User: The target is a bacterial protein containing a HicB-like antitoxin domain. Where is this antibody Fv modelled to sit on it?

Target: MAKQRKLHVLEYELAVKVNKDPSGGFVAKSLVWKDCYAQGDTIDEVTNEIASVAASLIELYKEEGLTIPLKEKKTSKAIFRIPVYTS

Starting design: VH: EVQLVQSGAEVKKPGSSVKVSCKASGGSISSYAVSWVRQAPGQGLEWMGVIIPFFDSIDYAQKFQGRVTITADESTSTAYMELSSLRSEDTAVYYCARTYRGSSLDPFGYWGQGTLVTVSS VL: NFMLTQPHSVSESPGKTVTISCTRSSGRIRASFLQWYQQRPGSAPTTVIYRTSNRPSGVPDRFSGSIDSSSNSASLTISGLKTEDEADYYCQSPSAPGSPYVFGGGTKLTVL

Co-folded model of the target and the binder:
């Protein structure tokens, strides 16, 4: 049974799907970034592993000038700065 | 223990194709990156391409784009590499390698024994 | 893309320590993706170090690895050299998609 999760990795959101591996343990994959996947013995282990892999891939892609196929985290979108005055 | 067993040595003529197999025992290839790496006589290791069967994900090194085809049969835990339009400089030992973990960027934890392909007239 | 440069050969006596370098030509060397493989004559490669400093099961602790960011290089260090360590050694790191693996040129270690 597959489970979907949303992780925060650096400034990006990482949507992942976790499946049981037919040979035992678990596999996690990004819903959109096919190079981003990992395996682990437990759900917690594979979740931590794919977050770590994603962080390393993000830094590699940035260094190589490649486009990261993830949405940036929306951490400040609802904050408004009201001007004190302009006179 | 995971073991990768490759098909036997082959002698080929220029212009022909070769298909090398790599069967996993004691483990799976479905959720793992399986790469093909070759080594010409007296030379270093040269990566050719990778497949991740579970995701139907395939990438080829630019040098081999158009000549190499990598496939997998998950039901038999076997990966295949086919190299077409063979030339004498394609004489090499061809290895398959599976990663320790699921990432295509992880280290090659398991290697096949190698398959010598000799291209001569 | 980048190259990984290794010395062509190194030699040292049994019981001594040798260090094999692996220098990345452009871009920062990355600890999470730096591997070392050993290839004995006539044999397939085997992993001796992954992610800079981790040893697979069965690899003796006399094999160690490190990164020096100031020289943009990795090192494989083998202490207590044995004749069985005589082999070719390759470093490896990923690159961009479409050529995700870059191997160093290899270093022949001779144990005299």
């Amino acid at each position: 049974m597959a489970k979907q999760r949303k992780l925060h990795v650096l400034e990006y959101e990482l949507a992942v799907k976790v499946n049981k591996d037919p040979s035992g343990g678990f596999v996690a994959k990004s819903l959109v970034w096919k190079d981003c996947y990992a395996q682990g013995d437990t759900i917690d282990e594979v979740t931590n592993e794919i977050a770590s892999v994603a962080a390393s891939l993000i830094e590699l892609y940035k260094e190589e000038g490649l486009t990261i196929p993830l949405k940036e985290k929306k951490t400040s979108k609802a904050i408004f700065r009201i001007p004190v005055y302009t006179s | 223990e995971v073991q990768l067993v490759q098909s036997g040595a082959e002698v080929k003529k220029p212009g022909s194709s070769v298909k090398v197999s790599c069967k996993a025992s004691g483990g799976s290839i479905s959720s793992y990156a399986v790469s093909w790496v070759r080594q010409a006589p007296g030379q270093g290791l040269e990566w050719m391409g990778v497949i991740i069967p579970f995701f139907d994900s395939i990438d080829y090194a630019q040098k081999f784009q158009g000549r190499v085809t990598i496939t997998a049969d998950e039901s038999t835990s076997t990966a295949y590499m086919e190299l077409s339009s063979l030339r004498s400089e394609d004489t090499a030992v061809y290895y398959c390698a599976r990663t320790y973990r699921g990432s295509s960027l992880d280290p090659f934890g398991y290697w096949g024994q190698g398959t010598l392909v000799t291209v001569s007239s | 893309n980048f190259m990984l440069t290794q010395p062509h050969s190194v030699s040292e006596s049994p019981g001594k320590t040798v260090t094999i370098s692996c220098t990345r030509s452009s871009g920062r060397i990355r600890a999470s993706f730096l591997q070392w493989y050993q290839q004995r004559p006539g044999s397939a490669p085997t992993t001796v170090i992954y992610r800079t400093s981790n040893r697979p099961s069965g690899v003796p602790d006399r094999f160690s690895g490190s990164i020096d960011s100031s020289s943009n290089s990795a090192s494989l260090t083998i202490s207590g050299l044995k004749t069985e360590d005589e082999a070719d050694y390759y470093c490896q790191s990923p690159s961009a998609p479409g050529s995700p693996y870059v191997f160093g040129g290899g270093t022949k270690l001779t144990v005299l």

Advisor: The site spans target strands carrying Tyr37 and Gln39, nearby loops, and a helical surface running from Glu45 to Glu64. All structures and outcomes here are computational predictions, not measurements. Numbering runs sequentially along each chain, without an antibody scheme.

User: What does heavy-chain Arg101Asn do?

Advisor: Arg101, in CDR-H3, forms a salt bridge with target Glu49. The edit is predicted to be neutral. Asparagine only grazes target Gln39, so the bridge seems dispensable in this pose. The starting sequence remains the working design, on which the next edit is made.

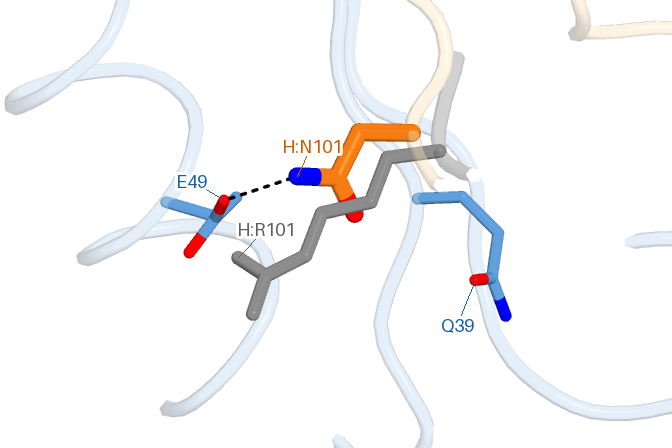
Heavy-chain Arg101Asn, with the old side chain gray, the new one orange, and target Gln39 and Glu49 blue. In every panel, a dashed line is a polar contact in that particular model; a bond that most other predictions lack is treated as absent in the text.

User: And heavy-chain Ser104Arg, in the same loop?

Advisor: Ser104 rests against target Tyr37 and makes a backbone hydrogen bond to it. This design ranks about the same and is not kept. Arginine preserves both contacts and adds a salt bridge to target Asp35, whose benefit may be offset by the cost of desolvating the charges.

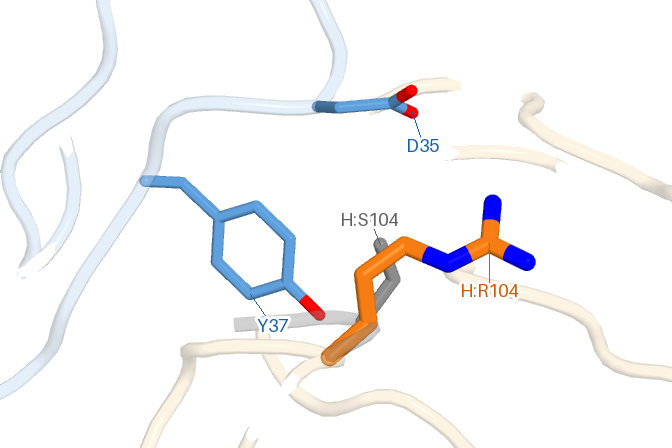
Heavy-chain Ser104Arg with target Asp35 and Tyr37.

User: What about light-chain Ser95His?

Advisor: This CDR-L3 serine only brushes target Leu60. The ranking hardly moves, so serine stays. Histidine's contact with Leu60 is just as slight, and the loss of a backbone hydrogen bond from heavy-chain Gly102 to target Tyr37 carries no evident cost.

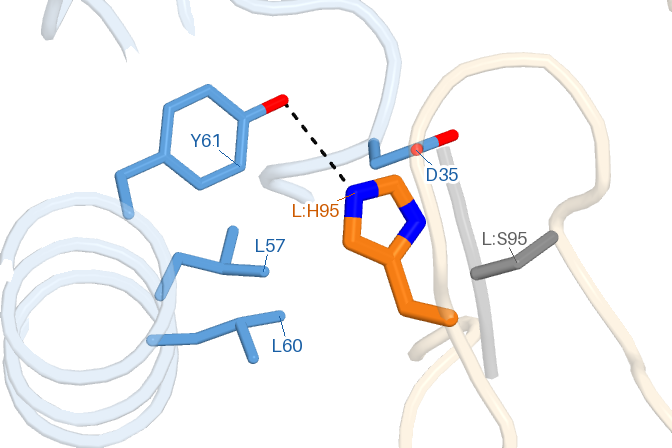
Light-chain Ser95His near target Leu57, Leu60 and Tyr61, with the old binder overlaid on the new pose.

User: How do heavy-chain Ser31Asn and light-chain Pro100Arg fare together?

Advisor: Ser31, in CDR-H1, lightly touches target Asp21, Val27 and Tyr37, while Pro100, in CDR-L3, has no consistent target contact. The pair ranks better and enters the working design. Asn31 lies against target Lys29 and hydrogen-bonds to it, but Arg100 finds no steady partner. The pose shifts, and heavy-chain Tyr32 gains a hydrogen bond to target Asp21. These polar contacts may explain the gain, though neither edit can be credited alone.

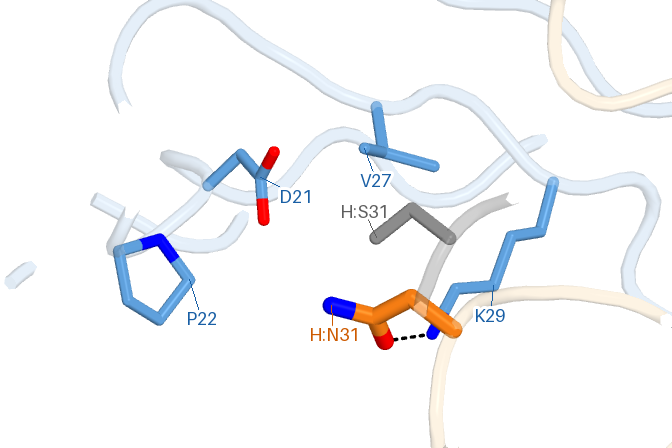
Heavy-chain Ser31Asn with target Asp21, Pro22, Val27 and Lys29.

User: What happens with heavy-chain Tyr100Gly?

Advisor: This CDR-H3 tyrosine makes only glancing contact with target Gln39. Replacing it is predicted to stabilize the complex, and the edit is carried forward. Glycine contacts no more of the target, but neighbouring heavy-chain Arg101 gains a salt bridge to target Asp41. Less bulk or more backbone freedom may let the loop settle better.

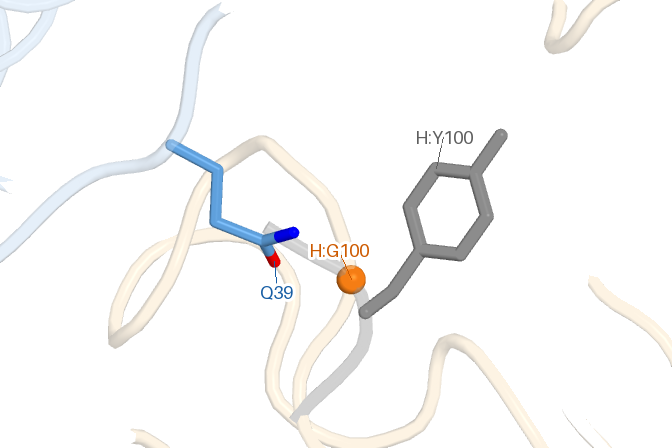
Heavy-chain Tyr100Gly beside target Gln39.

User: And next door, heavy-chain Thr99Ile?

Advisor: Thr99 sits against target Tyr37. The edit is predicted to be neutral and is set aside. Isoleucine meets the same ring. Elsewhere, heavy-chain Gly102 gains a backbone hydrogen bond with target Gln39 while light-chain Ser32 loses its bond to target Ser56, so gains and losses may cancel.

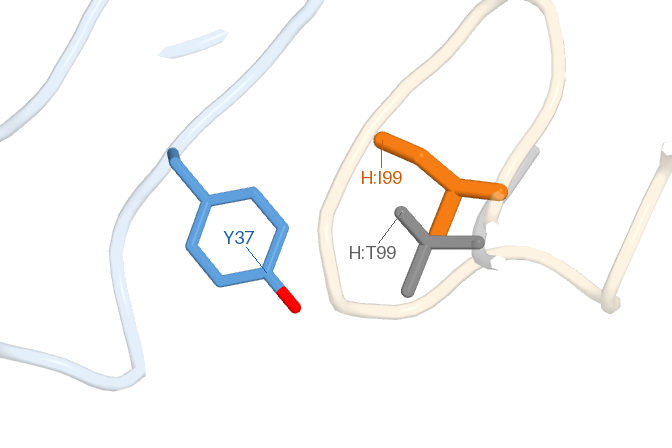
Heavy-chain Thr99Ile beside target Tyr37.

User: What does light-chain Pro97Ser change?

Advisor: Pro97, in CDR-L3, skims target Asp35, Tyr61 and Leu66. The result ranks level with the working design, which stays as it is. Serine barely reaches target Glu64 and is probably too short to add much, although light-chain Ala96 now meets target Leu60 and Tyr61.

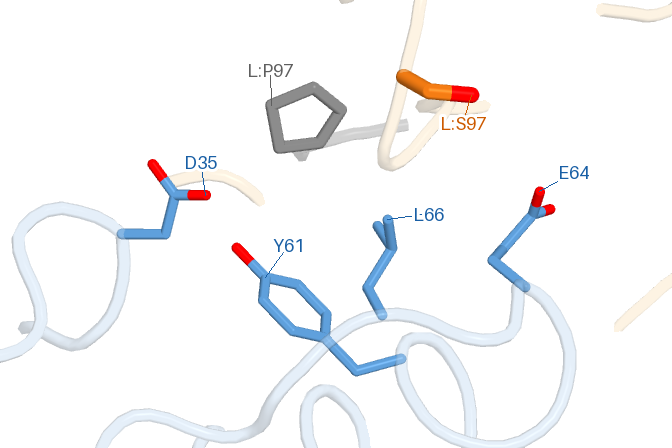
Light-chain Pro97Ser with target Asp35, Tyr61, Glu64 and Leu66.

User: How about heavy-chain Gly26Asp with heavy-chain Gly100Val?

Advisor: Gly26, in CDR-H1, grazes target Ser23, and Gly100 grazes target Gln39. This design ranks worse, so both glycines stay. The new side chains make the same faint contacts, while heavy-chain Thr99 leaves target Tyr37 and heavy-chain Arg101 loses a salt bridge to target Glu45. Branched valine may constrain CDR-H3, consistent with glycine outranking tyrosine there, but the aspartate could also contribute.

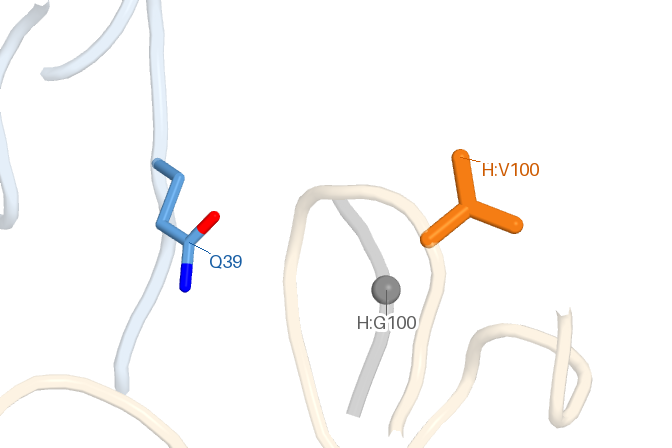
Heavy-chain Gly100Val beside target Gln39.

User: In CDR-L1, what do light-chain Arg28Asn and Ser32Thr do together?

Advisor: Arg28 forms a salt bridge with target Glu63, and Ser32 hydrogen-bonds to target Ser56. The pair is predicted to be neutral and is not adopted. Both polar links give way to simple packing, with Asn28 against target Glu63 and Thr32 against target Leu60. Added contact between heavy-chain Leu105 and target Leu57 may help compensate.

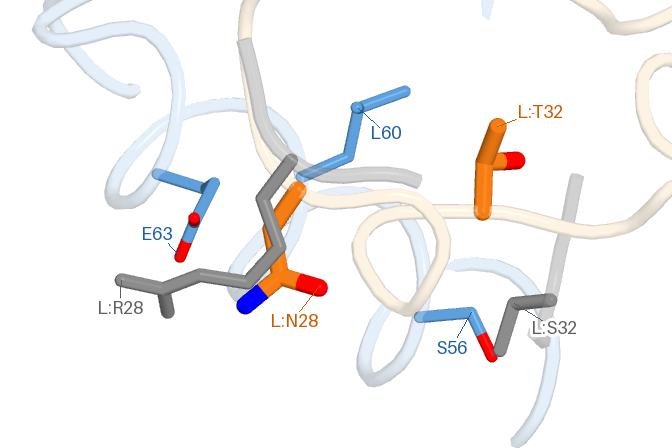
Light-chain Arg28Asn and Ser32Thr with target Ser56, Leu60 and Glu63.

User: What about light-chain Pro97Arg?

Advisor: The proline still has only slight contact with target Asp35, Tyr61 and Leu66. This edit is predicted to be beneficial and joins the working design. Arginine forms a salt bridge with target Glu64, hydrogen-bonds to its backbone and lies along target Leu66. Since serine makes no difference here, the gain probably comes from arginine's reach and charge more than from removing proline.

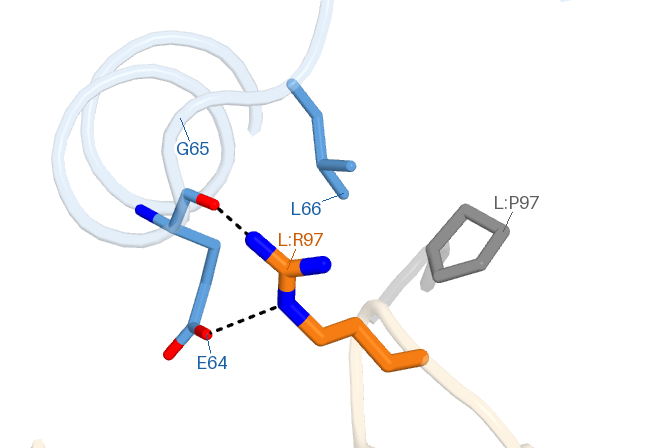
Light-chain Pro97Arg near target Glu64, Gly65 and Leu66, with the old binder overlaid on the new pose.

User: How does light-chain Arg30Lys compare?

Advisor: Arg30, in CDR-L1, leans on target Leu60 and forms a salt bridge with target Glu63. The lysine design ranks worse and is dropped. It keeps the bridge but packs against Glu63 instead of Leu60. Heavy-chain Leu105 also loses target Leu57, and light-chain Arg51 loses its hydrogen bond to target Ser52, so the cost may lie elsewhere in the interface.

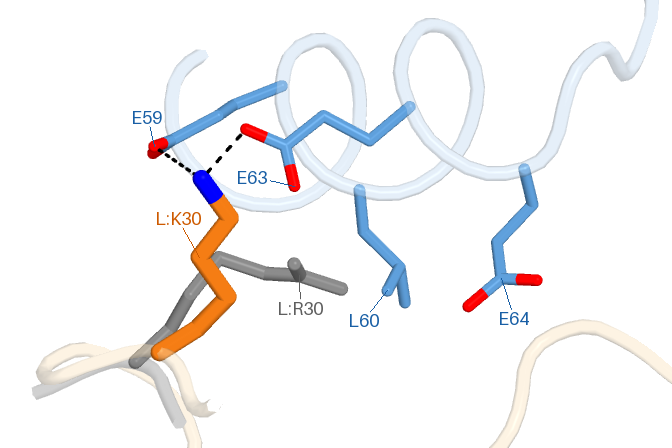
Light-chain Arg30Lys with target Glu59, Leu60, Glu63 and Glu64.

User: And light-chain Arg30Gly?

Advisor: This edit removes the same arginine from target Leu60 and Glu63. The ranking is essentially unchanged, and arginine stays. Glycine just brushes target Glu59, while light-chain Arg28 gains a backbone hydrogen bond to target Glu63. Arginine's own contacts therefore look dispensable, and losing Leu60 cannot by itself explain the lysine result.

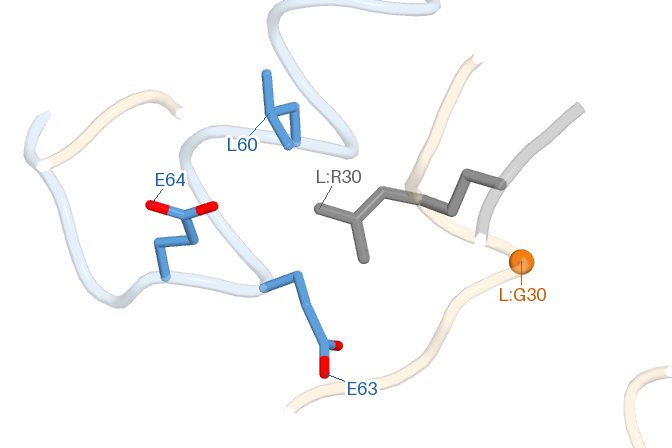
Light-chain Arg30Gly with target Leu60, Glu63 and Glu64.

User: Back in CDR-H3, what does heavy-chain Gly102Leu do?

Advisor: Gly102 lightly touches target Glu49 and Val53. The edit is predicted to destabilize the complex strongly. Leucine packs against target Val27 and Tyr37 and makes backbone hydrogen bonds with target Gln39, but heavy-chain Asn31 loses target Lys29 and heavy-chain Tyr32 loses its packing against target Asp21. The added bulk plausibly displaces CDR-H1, costing more than the new contacts return. Glycine is retained.

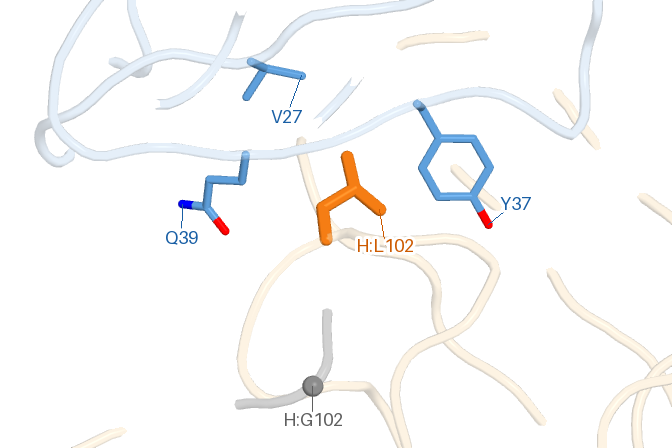
Heavy-chain Gly102Leu near target Val27, Tyr37 and Gln39, with the old binder overlaid on the new pose.

User: What happens with light-chain Ser32His?

Advisor: The serine hydrogen-bonds to target Ser56. Histidine is predicted to be deleterious and is not kept. Its ring rests on Ser56 without that bond, and hydrogen bonds from heavy-chain Arg98 to target Gln39 and light-chain Arg51 to target Ser52 disappear. The neutral design containing threonine also lacks the Ser56 bond, so the ring's size is the likelier problem.

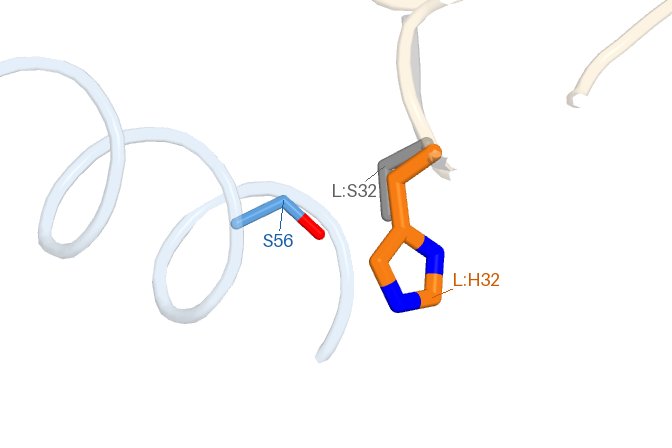
Light-chain Ser32His beside target Ser56.

User: How about heavy-chain Ser103Val?

Advisor: Ser103, in CDR-H3, sits against target Ala38 and hydrogen-bonds to target Glu49 and the Gln39 backbone. This design ranks far worse, so serine stays. Valine touches Ala38 and Glu49 but has no hydroxyl for either bond, which probably leaves polar groups unsatisfied. Heavy-chain Asn31 and Tyr32 also lose hydrogen bonds to target Lys29 and Asp21, respectively.

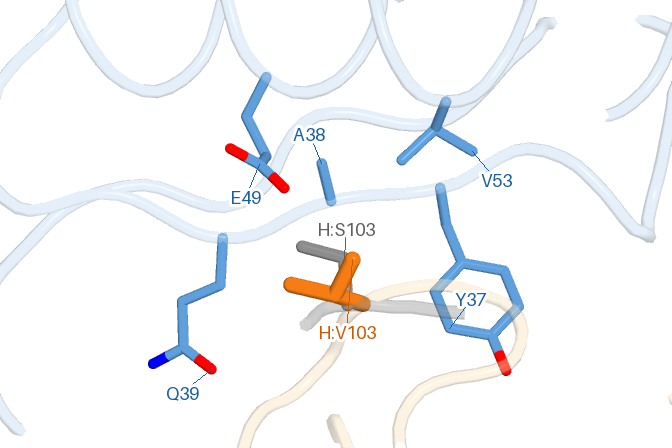
Heavy-chain Ser103Val with target Tyr37, Ala38, Gln39, Glu49 and Val53.

User: What does heavy-chain Asn31Arg do?

Advisor: In the working design, Asn31 hydrogen-bonds to target Asp21 and Lys29 and lies against target Val27 and Lys29. Arginine ranks worse and is left out. It forms a salt bridge with Asp21 and hydrogen-bonds to target Gln39 and the Gly24 backbone, but the pose shifts and heavy-chain Tyr32 loses Asp21 and Val27. The longer side chain seems to gain contacts at its neighbour's expense.

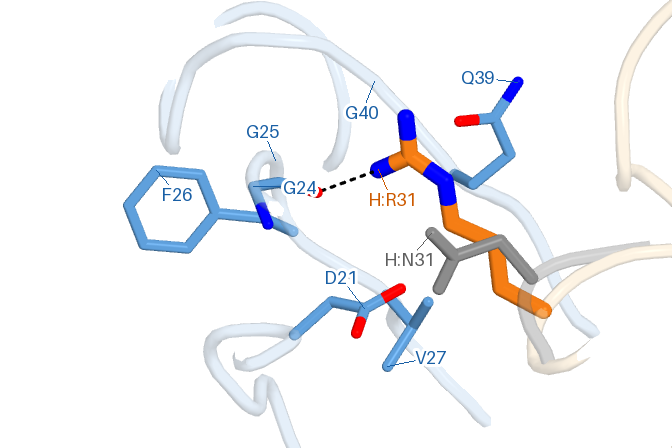
Heavy-chain Asn31Arg near target Asp21, Gly24, Val27 and Gln39, with the old binder overlaid on the new pose.

User: And heavy-chain Ile52Asn with heavy-chain Ser104Thr?

Advisor: Ile52, in CDR-H2, packs against target Lys34. Ser104 hydrogen-bonds to the backbone of target Asp35 and Tyr37 and rests against Tyr37. Together the edits are predicted to destabilize the complex, and neither is kept. Asn52 only grazes Lys34 and Tyr37, while Thr104 holds Asp35 but loses Tyr37. Arginine at 104 keeps its Tyr37 contacts and is neutral in the starting design, so that loss may matter, though the two edits cannot be separated.

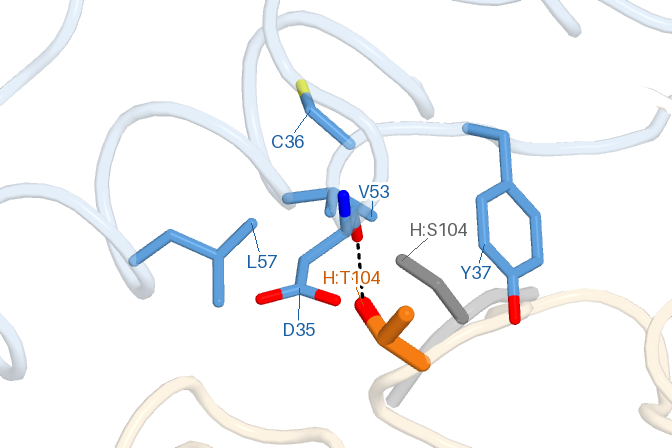
Heavy-chain Ser104Thr with target Asp35, Cys36, Tyr37, Val53 and Leu57.

User: Which design ranks best overall?

Advisor: It is the one carrying heavy-chain Ser31Asn and Tyr100Gly with light-chain Pro97Arg and Pro100Arg. It ranks far better than the start, and its interface is predicted with confidence.

Its sequence is: VH: EVQLVQSGAEVKKPGSSVKVSCKASGGSISNYAVSWVRQAPGQGLEWMGVIIPFFDSIDYAQKFQGRVTITADESTSTAYMELSSLRSEDTAVYYCARTGRGSSLDPFGYWGQGTLVTVSS VL: NFMLTQPHSVSESPGKTVTISCTRSSGRIRASFLQWYQQRPGSAPTTVIYRTSNRPSGVPDRFSGSIDSSSNSASLTISGLKTEDEADYYCQSPSARGSRYVFGGGTKLTVL

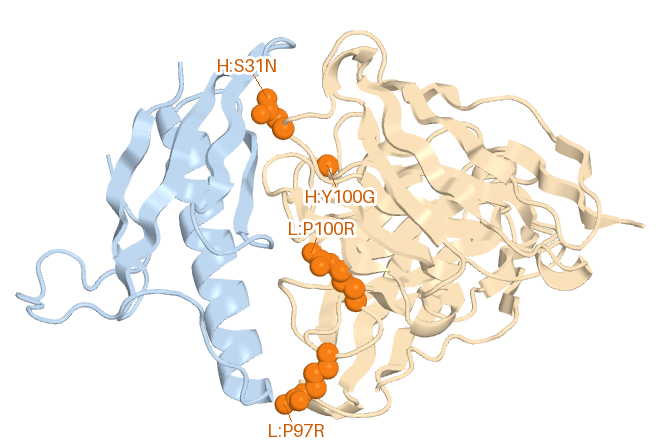
The whole final complex, with the target pale blue, the binder pale orange, and side chains that differ from the start as orange spheres.

User: So what does this target want from a binder?

Advisor: Along the target strand carrying Tyr37 and Gln39, the predictions favor small CDR-H3 residues: glycine at heavy-chain 100 and 102, and a serine hydroxyl at 103. Heavy-chain Ser104 adds hydrogen bonds to the target backbone. Nearby, heavy-chain Asn31 and Tyr32 engage target Asp21, Val27 and Lys29, with a compact amide preferred to arginine at 31. Asparagine's advantage over serine is seen only alongside light-chain Arg100, which pairs with target Asp35 in the final model.

On the helical side, the predictions favor a long, positive residue at light-chain 97, reaching target Glu64, and a small one at light-chain 32, facing target Ser56. Heavy-chain Leu105 and light-chain Phe33 cover the hydrophobic patch around target Leu57, though no edit tests them.

The main things to avoid are bulk at heavy-chain 102 and a nonpolar replacement at 103, both of which also disturb the modelled CDR-H1 contacts. Histidine at light-chain 32 and lysine at light-chain 30 are disfavored too. Although the site is acidic, an extra salt bridge does not reliably improve the ranking, and the predictions favor one that leaves neighbouring contacts intact.